The target is the RNA polymerase sigma factor 70 region 4 type 2 domain-containing protein from Bacteroidota.

Target sequence: MTLQNVIEERALLKEFQSGDRIAFERIFRLYNTSLIFFATRLMASFEQVDPQEIVMDVFLKLHDKRTDFTTLSSIKAFLYISVKNSCLNAIEKEKVRLRRFDTYILDFDEAEQNVLSKIIQAEVLQELYAAIELLPEPYRIVMQKIIDGKSAKEISQELDIPVSTVNTQKSRAISLLKNNLSGAGIALLLLYF

Starting binder, a nanobody, numbered sequentially along the chain shown: DVQLVESGGGLVQAGGSLRLSCAASGFTSSYSIMYWGRQAPGKGREWVSGIITGFGATAYASSVKGRFTISRDNAKNTLYLQMNNLKPEDTALYYCVKKEYTGSGSNGDYYTKKYWGQGTQVTVSS

Here is the predicted structure of the unmutated complex.
């Protein structure tokens, strides 16, 4: 990152934290399209809530919390996490509602859970795997085993460490990865972990 | 008691233009979301365009991007939708919605209260 880019990012973030409209609009334009793409993939077969409405709600939440953010990468992470959580909550709320109706066909479509795997591109997977390879130990080995499908208990046994340590290392690894991934990479990380 | 009143609908030839208005009253929040939705006969509701009030952050459905423009007059508390190059498939009841932030839970949930207008009919003849 050049000195010019660091100065420009600091200026943008200072204005954003103060509630400046132009700064907010710039941040909105940086992420809105990719967040809609992400939300649309999460909401694929679920049409009760528009993905664009979810994304706009998250930006209003971002504004409310604006003073918490000192970097663009922390804003990006917050936006993707918030969109993920809002999408999953909407889906879960609808699944509970559908189970309560005695007159509907319980045609629960498991494709909702699998749509994201069909959409994820090989290039995004390669980005995530490359970022995991650059993690320092012990985080790299823990994340590799998680990708291999191992539970925290299995990892605990294989590495001879407590399950609580596995969970702590996973959480720290995720935090490190979020700072170095593209928006698509963060989306894939949040889907796997 | 928040009220939203739409106007500006009507009959227009394909390729024509209309400007819809949504006058809002009784609002207390400086920051909210306002959007236009539409419902064609026998179809579900479609989100058309939205704006985060207090900011110029706008979004558009792909079906209307480049043809429709959302805007807001803060002094009049009025939302607008400028619709150009109208097509027969744009025929619908157009309604405005306001969403006010009512709080967030400790679990990160975000809650809003929605207010709905009655809508204004747009009919595009071929």
């Amino acid at each position: 990152m050049t000195l010019q880019n660091v100065i420009e990012e600091r200026a943008l973030l200072k204005e954003f934290q103060s509630g400046d409209r132009i700064a907010f609009e710039r941040i909105f334009r940086l992420y809105n399209t990719s967040l809609i793409f992400f939300a649309t993939r999460l909401m694929a077969s679920f049409e009760q809530v528009d993905p664009q409405e979810i994304v706009m709600d998250v930006f209003l939440k971002l504004h409310d919390k604006r003073t918490d953010f000192t970097t663009l990468s922390s804003i990006k992470a917050f936006l993707y996490i918030s969109v993920k959580n809002s999408c999953l909550n909407a889906i879960e709320k609808e699944k509970v509602r559908l189970r309560r109706f005695d007159t509907y066909i319980l045609d629960f479509d498991e494709a909702e859970q699998n749509v994201l795997s069909k959409i994820i591109q090989a290039e995004v997977l390669q980005e995530l795997y490359a970022a995991i390879e650059l993690l320092p130990e012990p985080y790299r080995i823990v994340m590799q085993k998680i990708i291999d499908g191992k539970s925290a208990k299995e990892i605990s046994q294989e590495l001879d460490i407590p399950v609580s340590t596995v969970n702590t290392q996973k959480s720290r690894a995720i935090s490190l990865l979020k700072n170095n991934l593209s928006g698509a990479g963060i989306a894939l990380l949040l889907l796997y972990f | 008691d928040v009220q939203l009143v739409e106007s500006g609908g009507g009959l227009v030839q394909a390729g024509g233009s209309l400007r819809l208005s949504c006058a809002a009253s009784g609002f207390t929040s400086s920051y909210s979301i306002m959007y236009w939705g539409r419902q064609a006969p026998g179809k579900g509701r479609e989100w058309v365009s939205g704006i985060i009030t207090g900011f110029g952050a706008t979004a558009y459905a792909s079906s209307v991007k480049g043809r429709f423009t959302i805007s807001r007059d803060n002094a009049k508390n009025t939302l607008y939708l400028q619709m150009n190059n109208l097509k027969p498939e744009d025929t619908a009841l157009y309604y405005c919605v306001k969403k006010e932030y009512t709080g967030s839970g400790s679990n990160g949930d975000y809650y809003t209260k929605k207010y709905w207008g009655q809508g204004t009919q747009v009919t595009v003849s071929s």

Every structure and every binding effect described here is computed; nothing has been measured.

Take the starting nanobody as the baseline and make a double mutant in its second CDR, G50->L with I52->M. How does it compare? It is predicted to be strongly deleterious, and the baseline stays as it is. In the baseline, I52 packs against target residues F24, F28 and M56, while G50 only grazes M56. In the mutant, the model no longer places the binder with confidence, so the new contacts cannot be read. A likely reason is size: leucine puts bulk where glycine had none. The pair does not show which substitution does the harm.

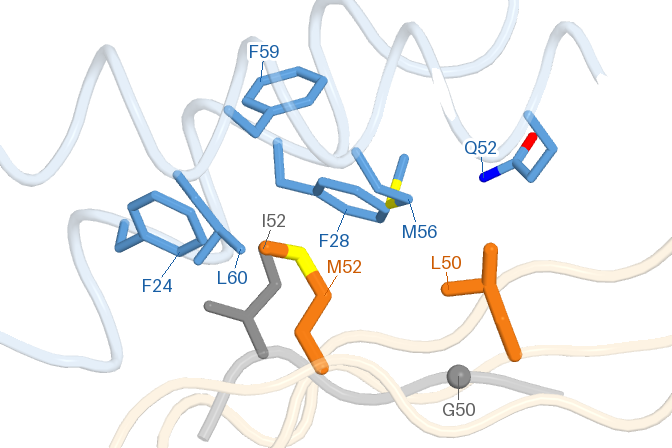
The substitutions I52->M and G50->L, with the old side chains in gray, the new ones in orange and target residues F24, F28, Q52, M56, F59 and L60 in blue. Here and below, any dashes link polar atoms that lie close in one sampled model; the discussion ignores those that don't recur across predictions.

Now change one aromatic residue in each of two loops: Y31->R in the first CDR and F55->V in the second. What happens to the predicted binding? This mutant is predicted to bind better, and it becomes the new baseline. Y31 had packed on H63 of the target; R31 instead forms a salt bridge with D64. F55 had packed on R21, F24 and H63; V55 keeps F24 and H63, and its backbone now hydrogen-bonds to R21. Elsewhere, binder I52 gains packing on F59 and Y110 loses its packing on L60. The new charge pairing beside D64 may help, but the two substitutions arrive together and neither can be credited alone.

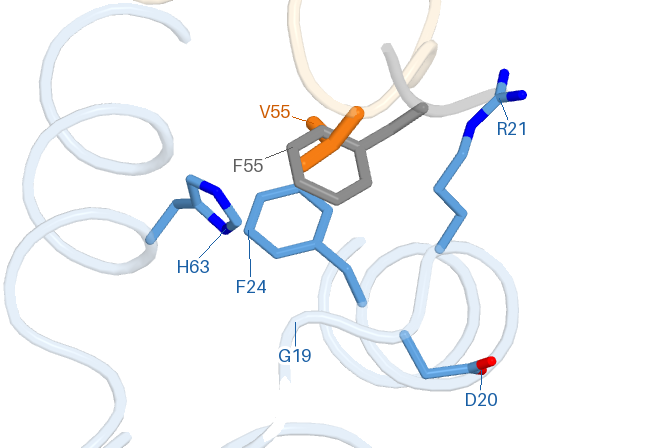
The substitution F55->V, with target residues G19, D20, R21, F24 and H63.

S104 lies in the long third CDR. Does S104->T, which adds one methyl group, matter? By the score it is neutral, and the baseline is kept. Neither serine nor threonine has a steady contact with the target, which probably explains why so small a change goes unnoticed.

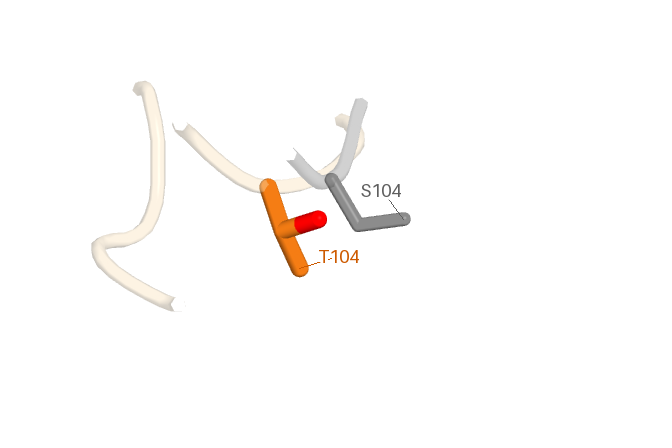
The substitution S104->T, where no target residue is close enough to be drawn.

What if I33 in the first CDR and I51 in the second are replaced together, as I33->M and I51->R? The double mutant scores about level with the baseline, which therefore stays. I33 packs on target residues M56, D57 and L60; M33 holds M56 and D57 and exchanges L60 for E53. I51 barely reaches M56, whereas R51 sits near R21, a like charge. Binder Y35 gains a hydrogen bond to E53, while the backbone of Y60 loses one to Q52. Methionine is also hydrophobic, so it can plausibly stand in for isoleucine here, though the pair reports only a combined effect.

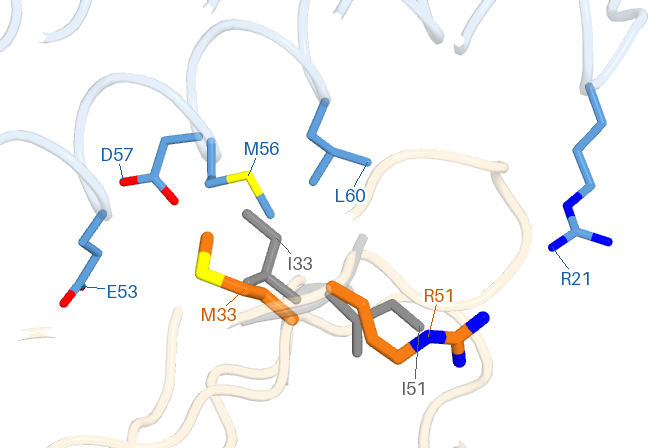
The substitutions I33->M and I51->R, with target residues R21, E53, M56, D57 and L60.

Y101, in the third CDR, faces a part of the target that carries acidic residues. Would a positive charge serve better, as in Y101->R? No: the mutant is predicted to bind worse, and the baseline is retained. Y101 hydrogen-bonds to D57 and packs on both D57 and L60. R101 still packs on L60 and gains a salt bridge with D64, but its contacts with D57 are gone. The inference is that the added charge does not repay the loss of the tyrosine's combined packing and hydrogen bond.

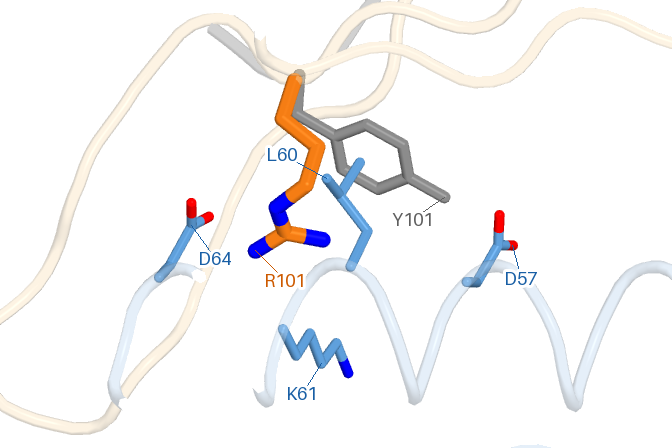
The substitution Y101->R, with target residues D57, L60, K61 and D64.

Consider two lysines introduced together, S32->K in the first CDR and Y110->K in the third. Are they tolerated? The double mutant is far inferior by the score, so the baseline does not change. At position 32 little differs, since serine and lysine alike only brush L60. At position 110, tyrosine packs on K61 and D64, while the lysine loses both and lies near K93 of the target. Repulsion between like charges is a plausible contributor, although the test does not separate the two substitutions.

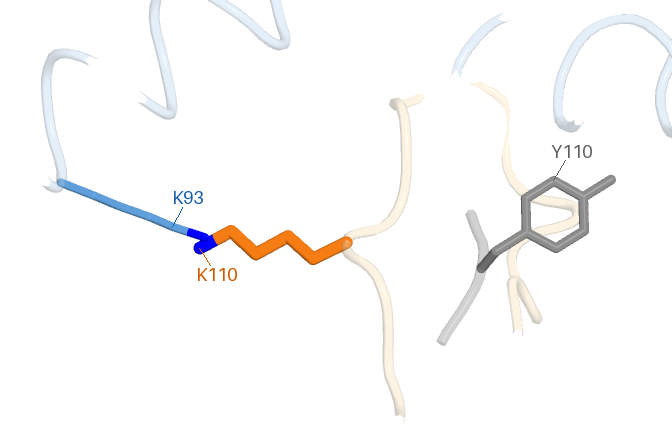
The substitution Y110->K, with the old binder laid onto the new pose and target residue K93.

I33->M appears again, this time paired with G50->L in the second CDR. What does this combination do? It is predicted to be highly deleterious and is not carried forward. The baseline I33 packs on M56, D57 and L60, and G50 lies lightly against M56. With both changes, the binder has no reliably predicted position, so its contacts cannot be compared. Because I33->M was neutral beside I51->R, the added bulk at position 50 is the likelier problem, but that remains an inference.

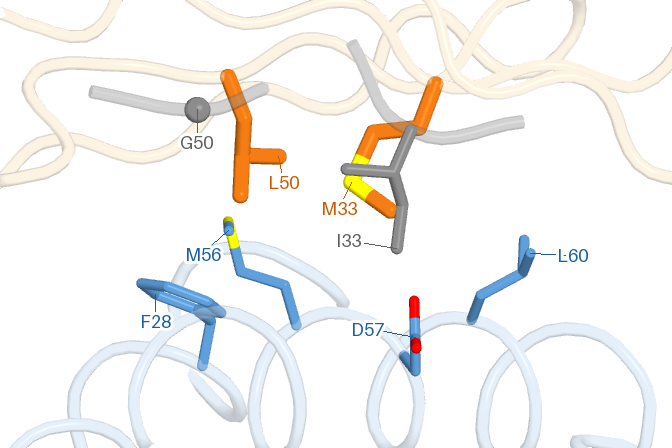
The substitutions I33->M and G50->L, with target residues F28, M56, D57 and L60.

Two neighbors in the first CDR are next: I33->F and Y35->H. Can the site accept a larger ring at one and a smaller ring at the other? The prediction is a large loss, and the baseline stands. I33 packs on M56, D57 and L60, and Y35 packs on E53. Once both are replaced, the predicted placement becomes too uncertain to interpret. Phenylalanine may be too bulky for the space isoleucine fills, but the histidine could equally be at fault.

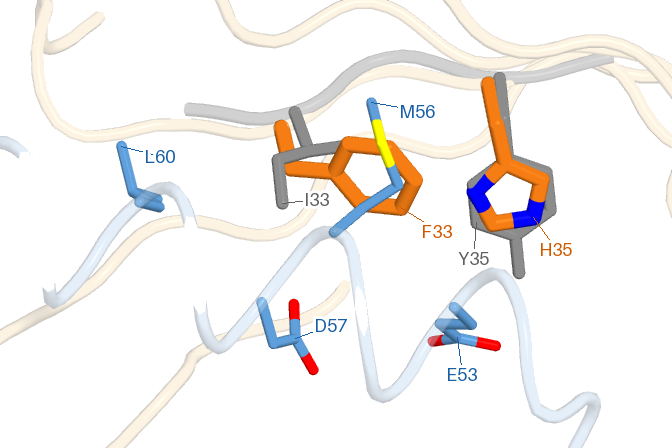
The substitutions I33->F and Y35->H, with target residues E53, M56, D57 and L60.

What does a small polar side chain do at position 108 of the third CDR, in G108->S? Its predicted effect is neutral, so the baseline remains. G108 touches K65 of the target only faintly, and S108 makes no lasting contact. With so little contact at stake, a flat result is unsurprising.

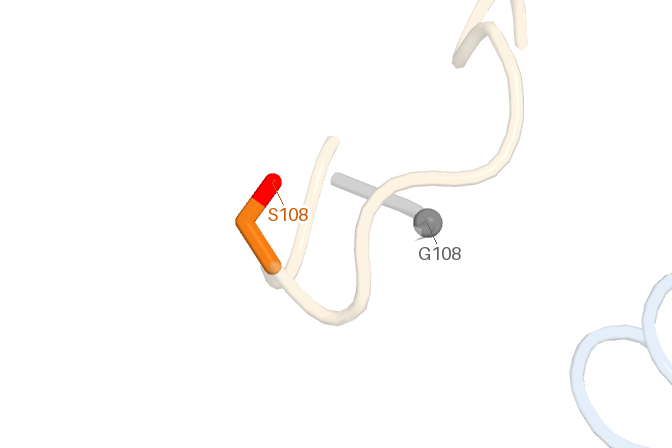
The substitution G108->S, with the old binder laid onto the new pose and no target residue close enough to be drawn.

G56, in the second CDR, lies near R21 of the target. Does offering that arginine an acid, through G56->D, improve matters? The mutant and the baseline are predicted to bind about equally well, and the baseline is kept. G56 makes only slight contact with R21, whereas D56 forms a salt bridge with it. Opposite charges should attract, yet the score shows no gain, and the contacts do not explain why.

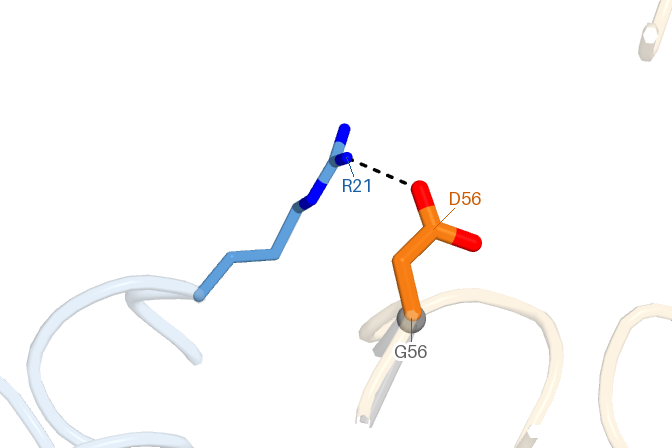
The substitution G56->D, with target residue R21.

Next, V55 in the second CDR becomes polar while Y110 in the third loses its ring: V55->N with Y110->V. What is the cost? It is severe: the double mutant is predicted to bind far worse, and the baseline is unchanged. V55 packs on F24 and H63 and its backbone hydrogen-bonds to R21; Y110 packs on K61 and D64. In the mutant, no dependable arrangement of the binder emerges from the model. Asparagine is a poor match for the greasy surface of F24, which may contribute, but the loss of the tyrosine is not isolated from it.

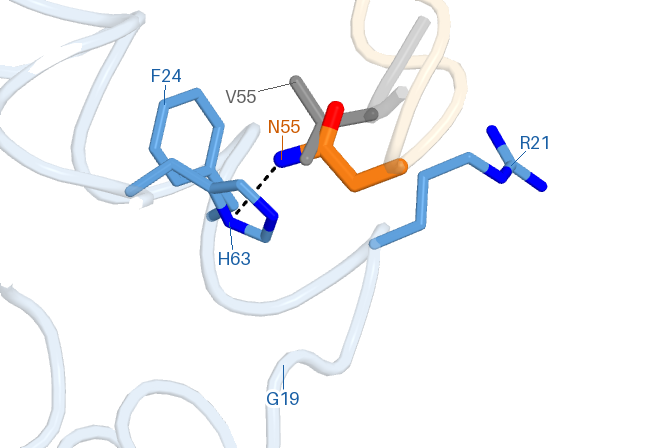
The substitution V55->N, with target residues G19, R21, F24 and H63.

A57, also in the second CDR, packs on two target phenylalanines, F24 and F28. Is there something to gain from a slightly larger side chain, A57->V? Yes, this mutant is predicted to be beneficial and becomes the new baseline. V57 keeps both phenylalanines and adds packing on E25. Around it, A59 gains packing on Q52, while I52 loses F59 and the backbone of Y60 loses its hydrogen bond to Q52. The likely reason is that valine's extra hydrophobic surface suits the two aromatic rings.

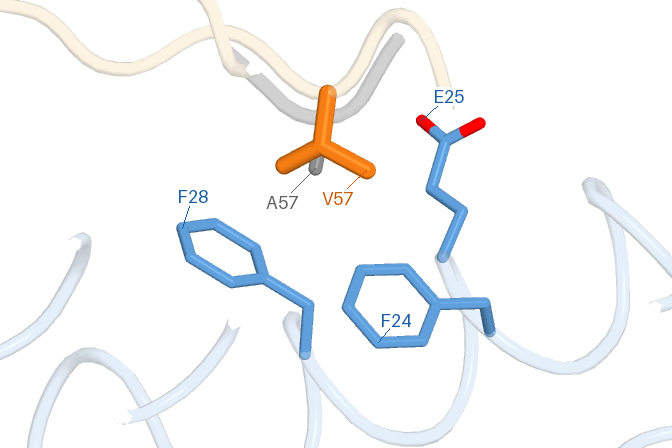
The substitution A57->V, with target residues F24, E25 and F28.

Can K99 in the third CDR be swapped for a hydrophobic residue, K99->I? The mutant is inferior by the score, and the baseline holds. K99 forms a salt bridge with target residues E53 and D57. I99 merely packs on E53, and A59 loses its packing on Q52. An uncharged side chain cannot pair with the two acids, which probably accounts for the loss.

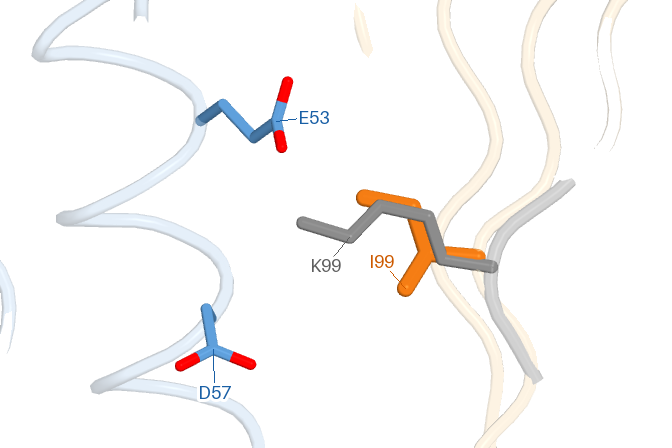
The substitution K99->I, with target residues E53 and D57.

Two glycines now become prolines: G54->P in the second CDR and G103->P in the third. Which way does the prediction move? It moves upward: the double mutant is predicted to bind better and replaces the baseline. G54 hardly meets R21, whereas P54 packs on L60 and H63, and I52 gains packing on L60. Position 103 has no steady target contact before or after. The new packing from P54 is a reasonable explanation, but a contribution from P103 cannot be excluded.

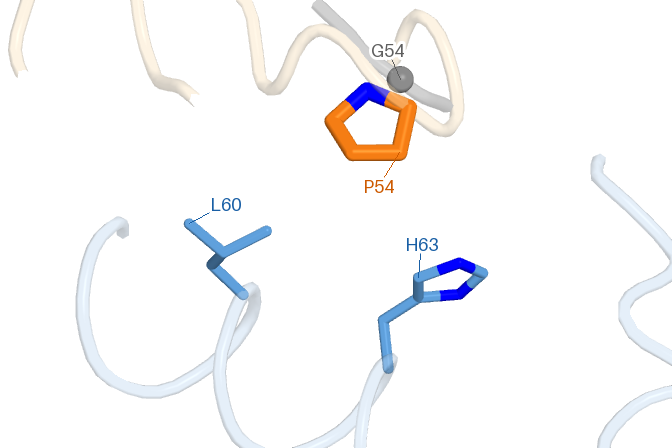
The substitution G54->P, with target residues L60 and H63.

Finally for the first CDR, is the charge of R31 needed, or will R31->N do? The result is predicted to be neutral, and the baseline is kept. R31 packs on L60 and forms a salt bridge with D64; N31 keeps L60 and loses the salt bridge. That charge pairing therefore seems to add little to the predicted binding in this context.

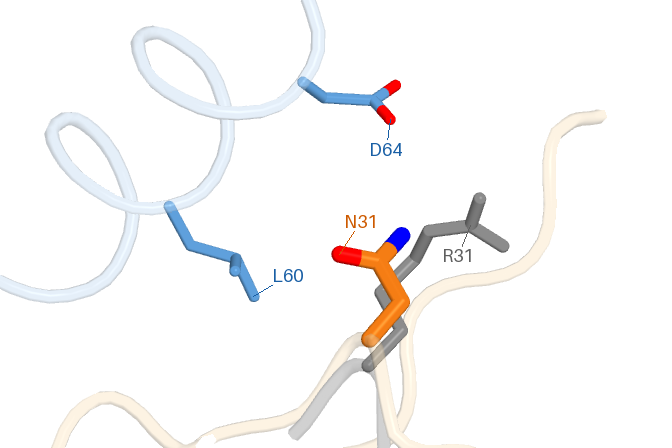
The substitution R31->N, with target residues L60 and D64.

The overall best design is thus the starting nanobody with Y31->R, F55->V, A57->V, G54->P and G103->P, and it is predicted to bind far better than the start: DVQLVESGGGLVQAGGSLRLSCAASGFTSSRSIMYWGRQAPGKGREWVSGIITPVGVTAYASSVKGRFTISRDNAKNTLYLQMNNLKPEDTALYYCVKKEYTPSGSNGDYYTKKYWGQGTQVTVSS

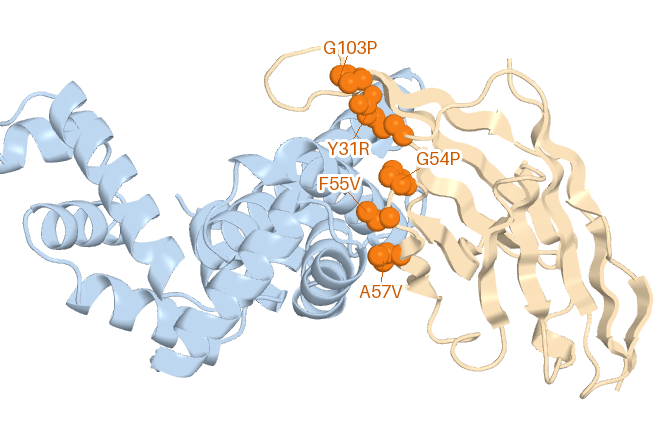
The whole final complex, with the target in pale blue, the binder in pale orange and the side chains that differ from the start shown as orange spheres.

What does this target want from a binder? The predictions favor a hydrophobic second CDR set against F24, F28, M56, L60 and H63 of the target. Valine at 57 has the clearest support, since it was tested alone. Valine at 55 and proline at 54 belong to improved designs, but each arrived with a partner. I52 packs in the same region, and its replacement was tried only alongside G50->L. Position 50 is best left as glycine: both mutants with leucine there fared far worse, though each carried a second change.

The target's acids, E53, D57 and D64, call for selective use of charge. Lysine at 99 is favored for pairing with E53 and D57, and K114 also reaches E53, although it was never varied. Yet charge is no general remedy: arginine at 101 is worse than tyrosine, arginine at 31 scores no better than asparagine, and aspartate at 56 gains nothing from meeting R21. Tyrosine is the favored choice at 101 and probably at 110, where both mutants lacking it did far worse, always with another substitution present. At 33, isoleucine is the safe choice; methionine was tolerated in one pairing, and phenylalanine failed alongside a change at Y35. Positions 104 and 108 tolerated the small changes tried, so they offer little to gain from similar ones.